Target, an AsnC family transcriptional regulator from Primorskyibacter: MTTCVFVQIRCKPGTTYLVADAIALKEIHSELYSTSGEYDLLMKLYIPEGEDVGKFINSHMLDIDGLERTMTTMTFKAF

Starting nanobody (VHH), numbered sequentially along its chain: QVQLQESGGGLVQPGGSLRLSCAASGSTSGINLMGWYRQAPGKQRELVAAITYRGYTKYADSVKGRFTISRDNAKNTVYLQMNSLKPEDTAVYYCTARWRGSALRYWGQGTQVTVSS

Co-folded model of the target and the binder:
């Protein structure tokens, strides 16, 4: 079973489109949106079965210029 | 509702060049990512190059320095300039496009590139 997670992404000032394009080129997301509030982007993705969630996200995200921080939200049940 | 039409494939000698084109038609206003994948016989389809609407690019390591992707947003067309072609570049090349914000993806029918000595 794949695990659905949401990642909120805060970008350095002026870099939101750069970060969004970097994510688009990695193609790990199912959905990606710009958002209001403390974070600039919201990403939905599915973690492959057997993969460590934190390791998977970090391995794809740590080399993205303009990324300031992330907050990962695990999901358990869809209604 | 989006159709992708590739052109420019063919037979070329090693060291030669080809330029692939792919035009998107239909309901194209939401397309962000466009690119090229290739598939050789008996192998899985692999990324060759991709480009976002804003012009950011990614290349497979095997083609860096030899291939250049570009796009014309007014024409909804992506191009792949392939220089210094090698026999291992022989494959069917597929154009692809992905809608912004989602996993919705379109594929072309593919164009054959053959590099043969």
């Amino acid at each position: 079973m794949t695990t659905c997670v949401f990642v909120q992404i805060r970008c350095k000032p002026g870099t939101t489109y750069l970060v969004a394009d970097a994510i688009a080129l990695k193609e790990i997301h199912s959905e990606l949106y710009s958002t209001s509030g403390e974070y600039d982007l919201l990403m939905k993705l599915y973690i492959p079965e057997g993969e460590d969630v934190g390791k998977f996200i970090n391995s794809h995200m740590l080399d993205i210029d303009g990324l300031e921080r992330t907050m990962t939200t695990m999901t358990f049940k869809a209604f | 509702q989006v159709q992708l039409q590739e052109s420019g494939g063919g037979l070329v000698q090693p060291g030669g060049s080809l330029r692939l084109s792919c035009a998107a038609s239909g309901s194209t206003s939401g397309i962000n990512l466009m690119g090229w994948y290739r598939q050789a016989p008996g192998k899985q389809r692999e990324l060759v190059a991709a480009i976002t609407y804003r012009g950011y690019t990614k290349y497979a390591d095997s083609v860096k320095g030899r291939f250049t992707i570009s796009r014309d947003n007014a024409k909804n067309t992506v191009y792949l300039q392939m220089n210094s072609l090698k026999p291992e570049d022989t494959a069917v090349y597929y154009c692809t496009a992905r809608w912004r914000g989602s996993a919705l993806r379109y594929w072309g029918q593919g164009t054959q590139v053959t590099v043969s000595s």

All structures and binding effects described here were predicted by computation, and none was measured experimentally.

## Candidate 1

Y56W in CDR2, combined with R98E and G101P in CDR3, produced a large predicted loss, and the starting design remained the parent. In that design, binder Y56 lay against target L18 and D21, R98 formed a salt bridge with target E27, and G101 shared a backbone hydrogen bond with target L32. The candidate could not be placed reliably on the target. Charge repulsion from glutamate and backbone restriction by proline were both plausible causes.

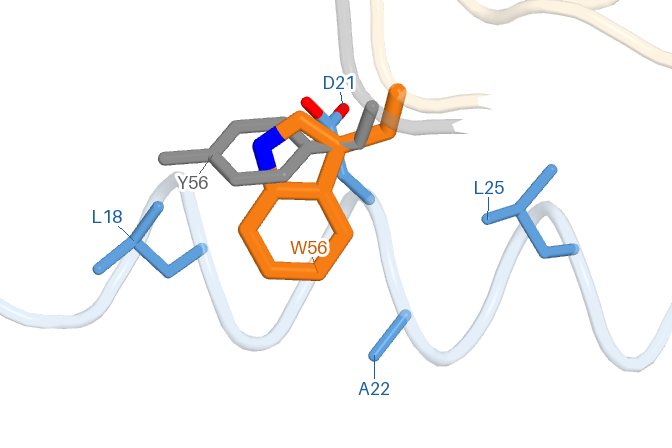
Y56W is shown with target L18, D21, A22 and L25, with the old side chain gray, the new one orange and target residues blue. Each close-up shows one of several predicted models, with close polar atoms joined by dashes; the text goes by what most predictions agree on, which may be fewer bonds.

## Candidate 2

Y56I and A103Q left computed binding essentially unchanged and were not retained. Isoleucine kept the contact with target D21 and exchanged L18 for L25 on the same helix. In CDR3, glutamine preserved the backbone hydrogen bond to target S30 and added packing against that residue, without a net benefit for the pair.

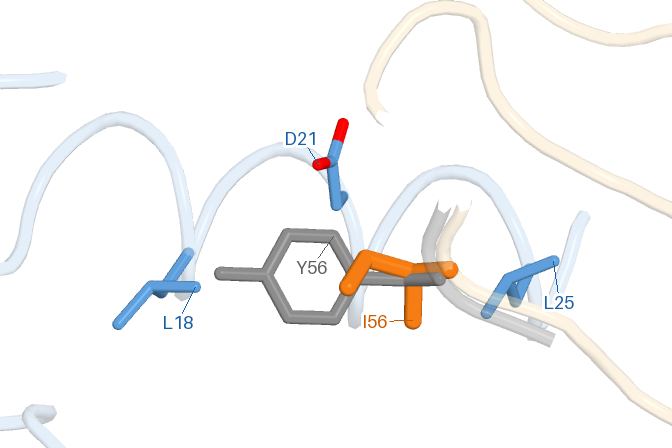
Y56I is shown with target L18, D21 and L25.

## Candidate 3

The combination of Y56M, K58R and R105K outperformed the parent in silico and replaced it. Flexible methionine extended along the target helix, reaching A22 and L25 as well as L18 and D21. Binder R58, in CDR2, maintained the hydrogen bond to the target L25 backbone, while K105, in CDR3, maintained the salt bridge with target E27. The broader packing may have helped, but no single change could be credited.

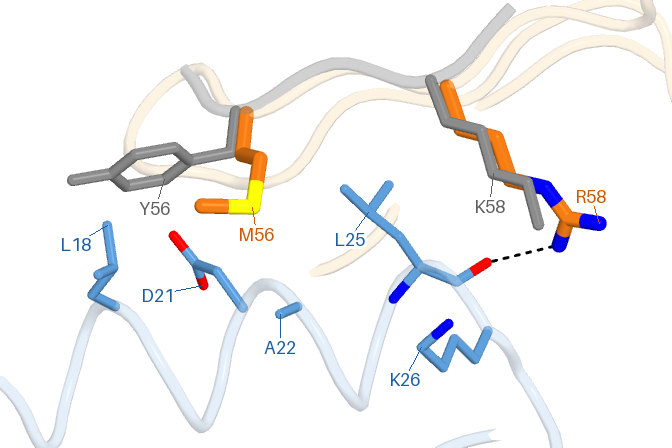
Y56M and K58R are shown with target L18, D21, A22, L25 and K26.

## Candidate 4

With R58Y and R98L, computed binding went down sharply, and both were discarded. Tyrosine stayed against target L25 but lost the hydrogen bond to its backbone. Leucine gave up arginine's salt bridge with target E27 and hydrogen bond to the H29 backbone, only grazing H29. The backbone bond between binder G101 and target L32, absent in this parent, returned but evidently did not compensate.

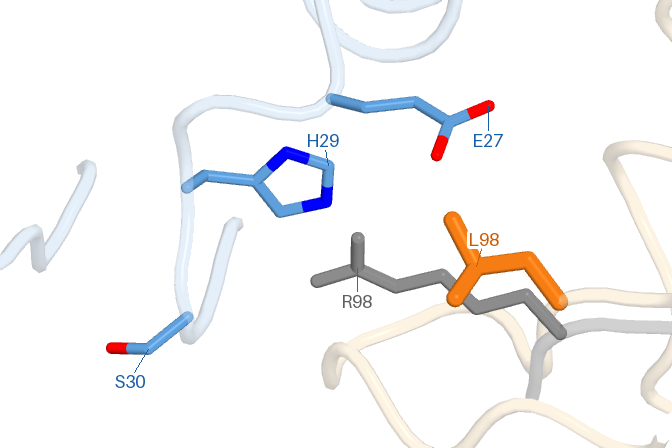
R98L is shown with target E27, H29 and S30.

## Candidate 5

L33F, A50P and R58L were together computed to be highly unfavorable. In the parent, L33 in CDR1 rested against target E27, A50 in CDR2 lightly touched target L25, and R58 bonded to the L25 backbone. No dependable arrangement of the new complex emerged, so crowding by phenylalanine, distortion by proline and loss of the arginine hydrogen bond could not be distinguished.

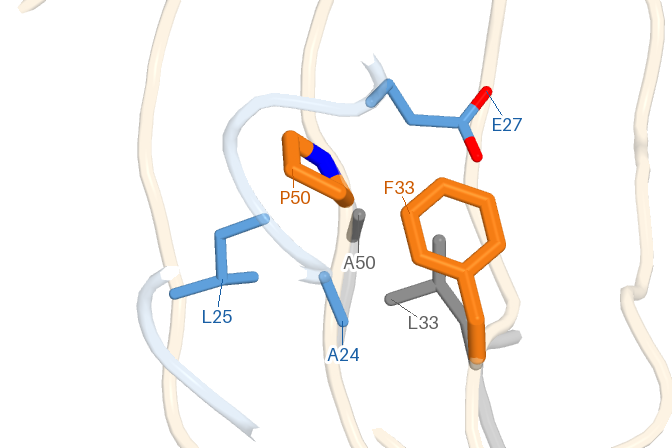
L33F and A50P are shown with target A24, L25 and E27.

## Candidate 6

The K105D candidate was predicted to bind more weakly than the parent. Lysine had formed a salt bridge with target E27, whereas aspartate made no persistent target contact. This suggested that position 105 needed a positive charge to complement the glutamate.

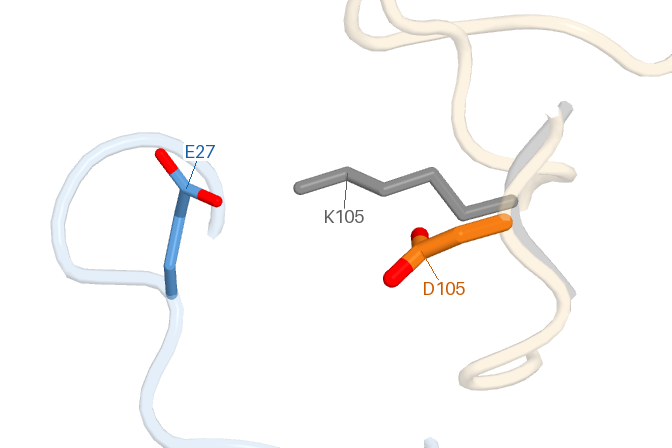
K105D is shown with target E27.

## Candidate 7

R98Y underperformed in silico. Tyrosine lay against target E27 and hydrogen-bonded to it, but the salt bridge and the contacts with target H29 disappeared. Binder R54 also gained a hydrogen bond to the target Y17 backbone. The aromatic ring may have fitted this site less well than arginine, despite the new bonds.

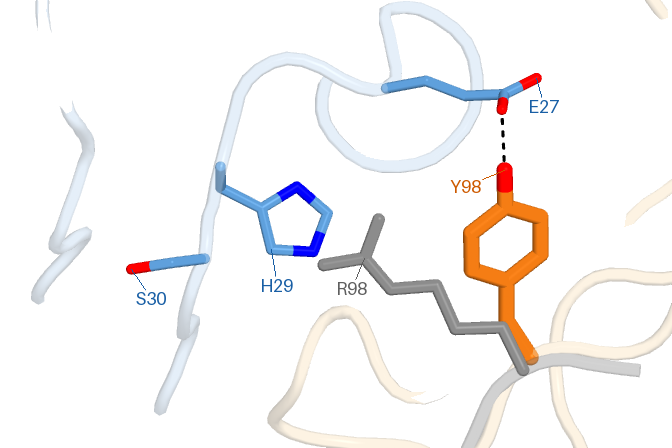
R98Y is shown with target E27, H29 and S30.

## Candidate 8

R54Y, in CDR2, gave a predicted loss. Arginine had contacted target Y17 and D21, while tyrosine reached only D21, and binder M56 lost its contact with target L18. Reduced helix coverage and removal of a positive charge beside the acidic D21 probably contributed.

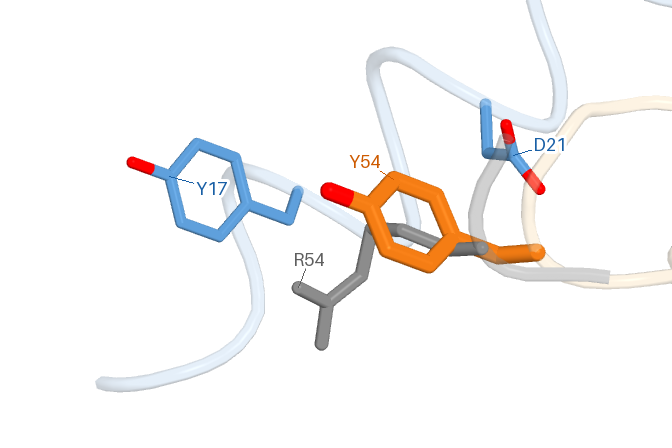
R54Y is shown with target Y17 and D21.

## Candidate 9

Computed binding went down with T52N, R54D and R98Y. In CDR2, asparagine retained threonine's hydrogen bond to target D21 but not its packing against L25, and aspartate left D21 and only brushed target Y17. Binder Y98 contacted target L25 and E27, with a hydrogen bond replacing the salt bridge.

The binder also shifted. Its L47 and A50 met target L25, and its R58 bonded to the target L18 backbone, while its L33 lost target E27 and its M56 lost target D21 and L25. This rearrangement obscured the individual effects.

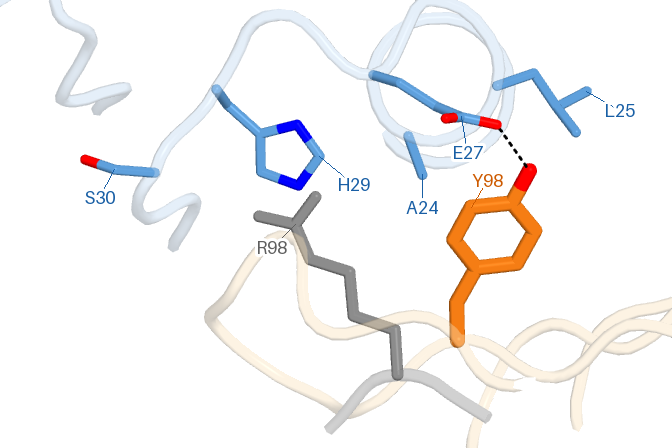
R98Y is shown with target A24, L25, E27, H29 and S30.

## Candidate 10

R54Q was computed to be unfavorable, leaving candidate 3 as the parent. Glutamine lost the contact with target Y17 and scarcely reached D21. A shorter, neutral polar side chain apparently could not substitute for arginine's reach and charge.

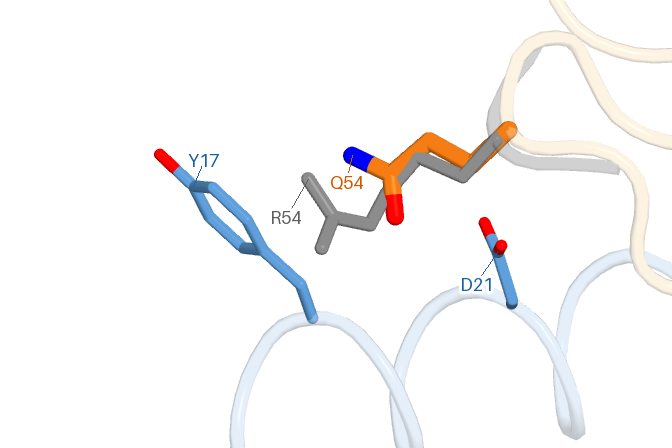
R54Q is shown with target Y17 and D21.

## Candidate 11

R98I yielded a predicted gain and was carried forward. Isoleucine packed against target E27, giving up the salt bridge and arginine's contacts with target H29. Elsewhere in CDR3, G101 recovered its backbone bond with target L32, and A103 gained contact with H29. The compact, beta-branched side chain may have seated the loop better than arginine or tyrosine did. Leucine had also accompanied recovery of the L32 bond, but its effect was confounded by R58Y.

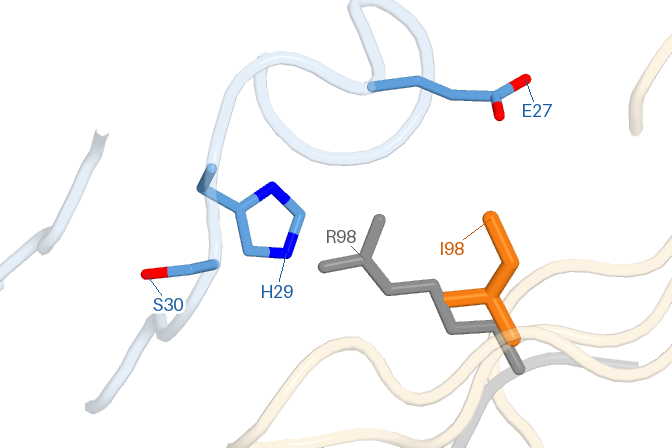
R98I is shown with target E27, H29 and S30.

## Candidate 12

A103G greatly underperformed the new parent in silico. Alanine had nestled against target H29 and S30 and formed a backbone hydrogen bond with S30, whereas glycine kept only a marginal S30 contact. Removing the methyl group probably cost packing and made the loop too flexible to hold that bond.

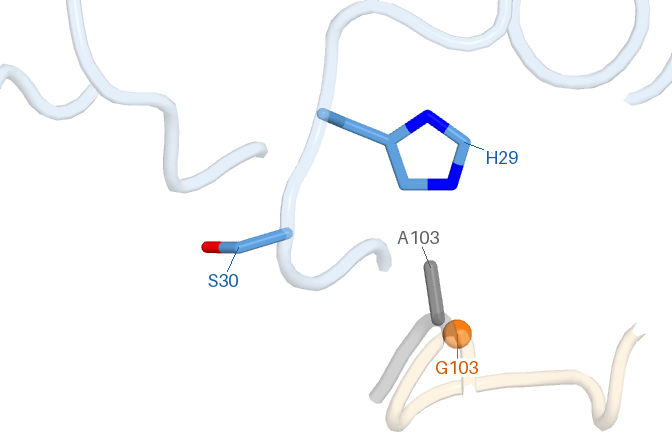
A103G is shown with target H29 and S30.

## Candidate 13

R54L caused a large predicted loss. Leucine contacted target D21 and hydrogen-bonded to it through the binder backbone, but no longer reached target Y17. As with tyrosine and glutamine, both the Y17 contact and the positive charge were missing. The contacts did not explain why this loss was larger.

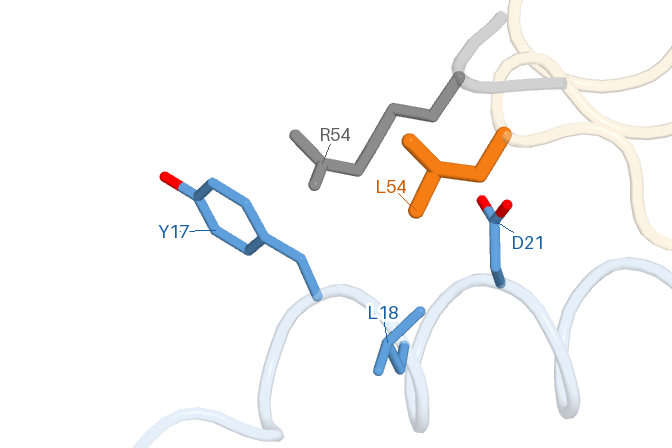
R54L is shown with target Y17, L18 and D21.

## Candidate 14

With I51Y in CDR2, the binder was predicted to bind far more weakly. Isoleucine had made only a glancing contact with target L25, and the candidate had no reliable placement. Because this position usually points into the nanobody core, the larger tyrosine may have disturbed the support for CDR2.

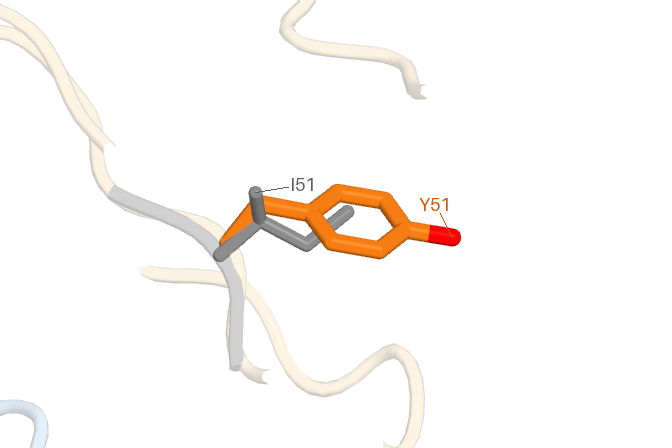
I51Y is shown with no target residue near enough to be drawn.

## Candidate 15

M56Y and K105R, both returns to starting residues, were jointly computed to be unfavorable. Tyrosine kept target L18 and D21 but lost A22 and L25, while arginine preserved the salt bridge with target E27. The result supported keeping M56 and K105 as a pair without showing which mattered more.

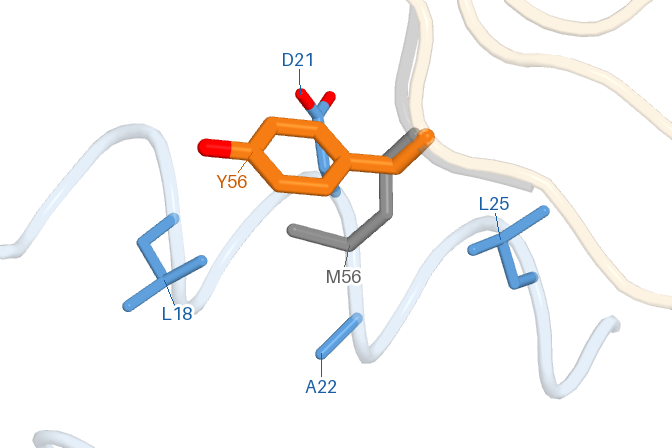
M56Y is shown with target L18, D21, A22 and L25.

## Candidate 16

Computed binding went up with W99L and S102R in CDR3, and this candidate became the parent. Serine had only skimmed target S30, E31 and Y33, whereas arginine settled against E31. Its charge plausibly suited that glutamate, although no salt bridge was modelled. Neither residue at position 99 contacted the target consistently, but an indirect contribution from W99L remained possible.

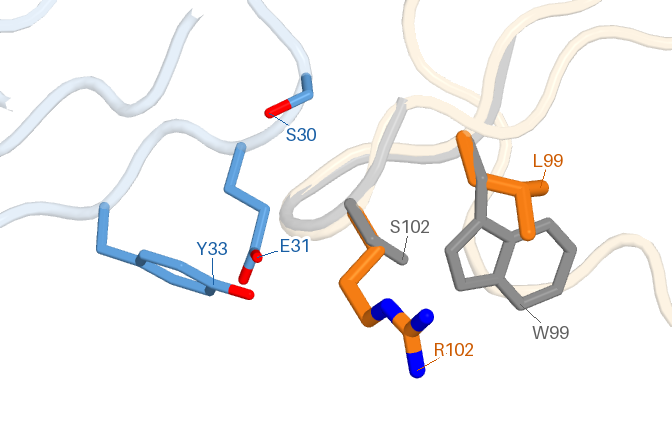
S102R and W99L are shown with target S30, E31 and Y33.

## Candidate 17

G101R was computed to be strongly unfavorable. Arginine lay against target Y33, but the backbone hydrogen bond with target L32 was lost. Glycine probably allowed a close approach or backbone conformation that a residue with a side chain could not easily reproduce.

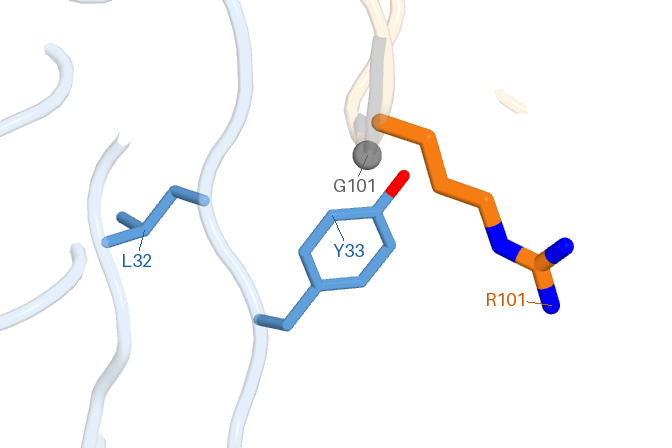
G101R is shown with target L32 and Y33.

## Candidate 18

L33R, I51P and G101E underperformed by a wide margin in silico. In the parent, binder L33 contacted target L25 and E27, I51 brushed target L25, and G101 bonded to target L32. The candidate's position on the target was too uncertain to assign contacts. The outcome agreed with the earlier sensitivity of positions 51 and 101 but did not isolate any change.

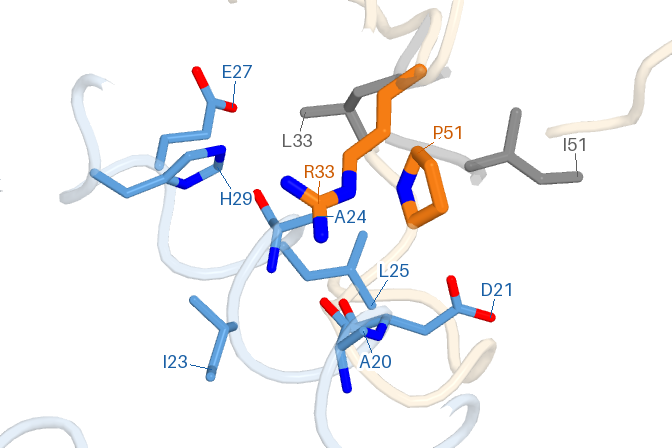
L33R and I51P are shown with the candidate overlaid on the parent's pose, alongside target A20, D21, I23, A24, L25, E27 and H29.

## Candidate 19

M56R was about neutral for predicted binding and was not adopted. Arginine contacted only target D21, giving up methionine's packing against L18, A22 and L25. Attraction to the aspartate may have offset that loss, or the broader packing may have contributed little.

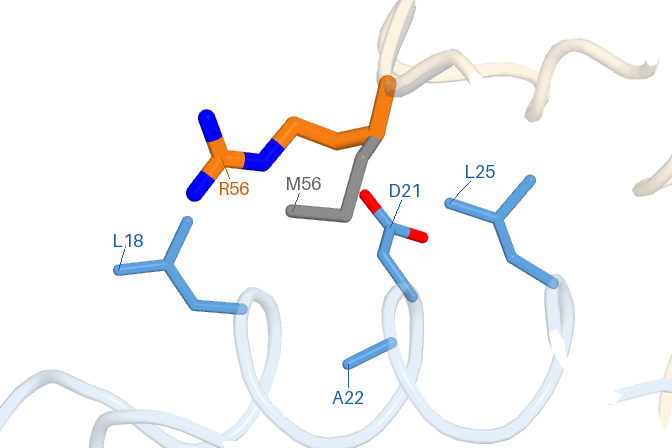
M56R is shown with target L18, D21, A22 and L25.

## Final design and target preferences

Candidate 16 was the best design overall and was predicted to bind far more tightly than the start, with a confidently modelled interface. It carried Y56M, K58R, R98I, W99L, S102R and R105K.

Final sequence: QVQLQESGGGLVQPGGSLRLSCAASGSTSGINLMGWYRQAPGKQRELVAAITYRGMTRYADSVKGRFTISRDNAKNTVYLQMNSLKPEDTAVYYCTAILRGRALKYWGQGTQVTVSS

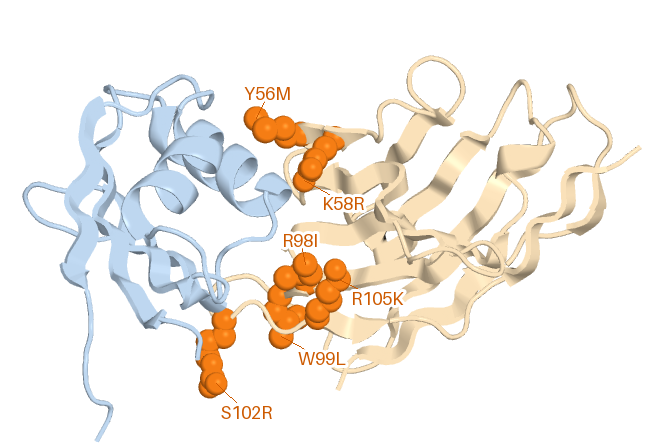
The whole final complex is shown with the target pale blue, the binder pale orange and side chains that differ from the start as orange spheres.

Along the target helix, the predictions favored arginine at binder position 54, which contacted target Y17 and formed a salt bridge with D21 in the final complex. Binder T52 hydrogen-bonded to target D21 and binder R58 to the target L25 backbone, although neither was varied alone. Position 56 was more tolerant, accepting methionine or arginine.

Around target E27, the favored binder supplied a positive charge at 105, a hydrogen bond from framework Y37, and aliphatic packing from L33 and I98. Isoleucine at 98 was preferred even over a salt-bridging arginine. Along the target strand, the predictions favored glycine at 101 and alanine at 103 for backbone bonds to target L32 and S30, with glutamine at 103 tolerated in one combination. Binder R102, lying against target E31, was favored together with L99.

The predictions argued against replacing binder R54 or G101, and against aspartate at 105, glycine at 103, or tyrosine at 51 or 98. Prolines at 50, 51 and 101 also appeared best avoided, although each was tested only alongside other changes.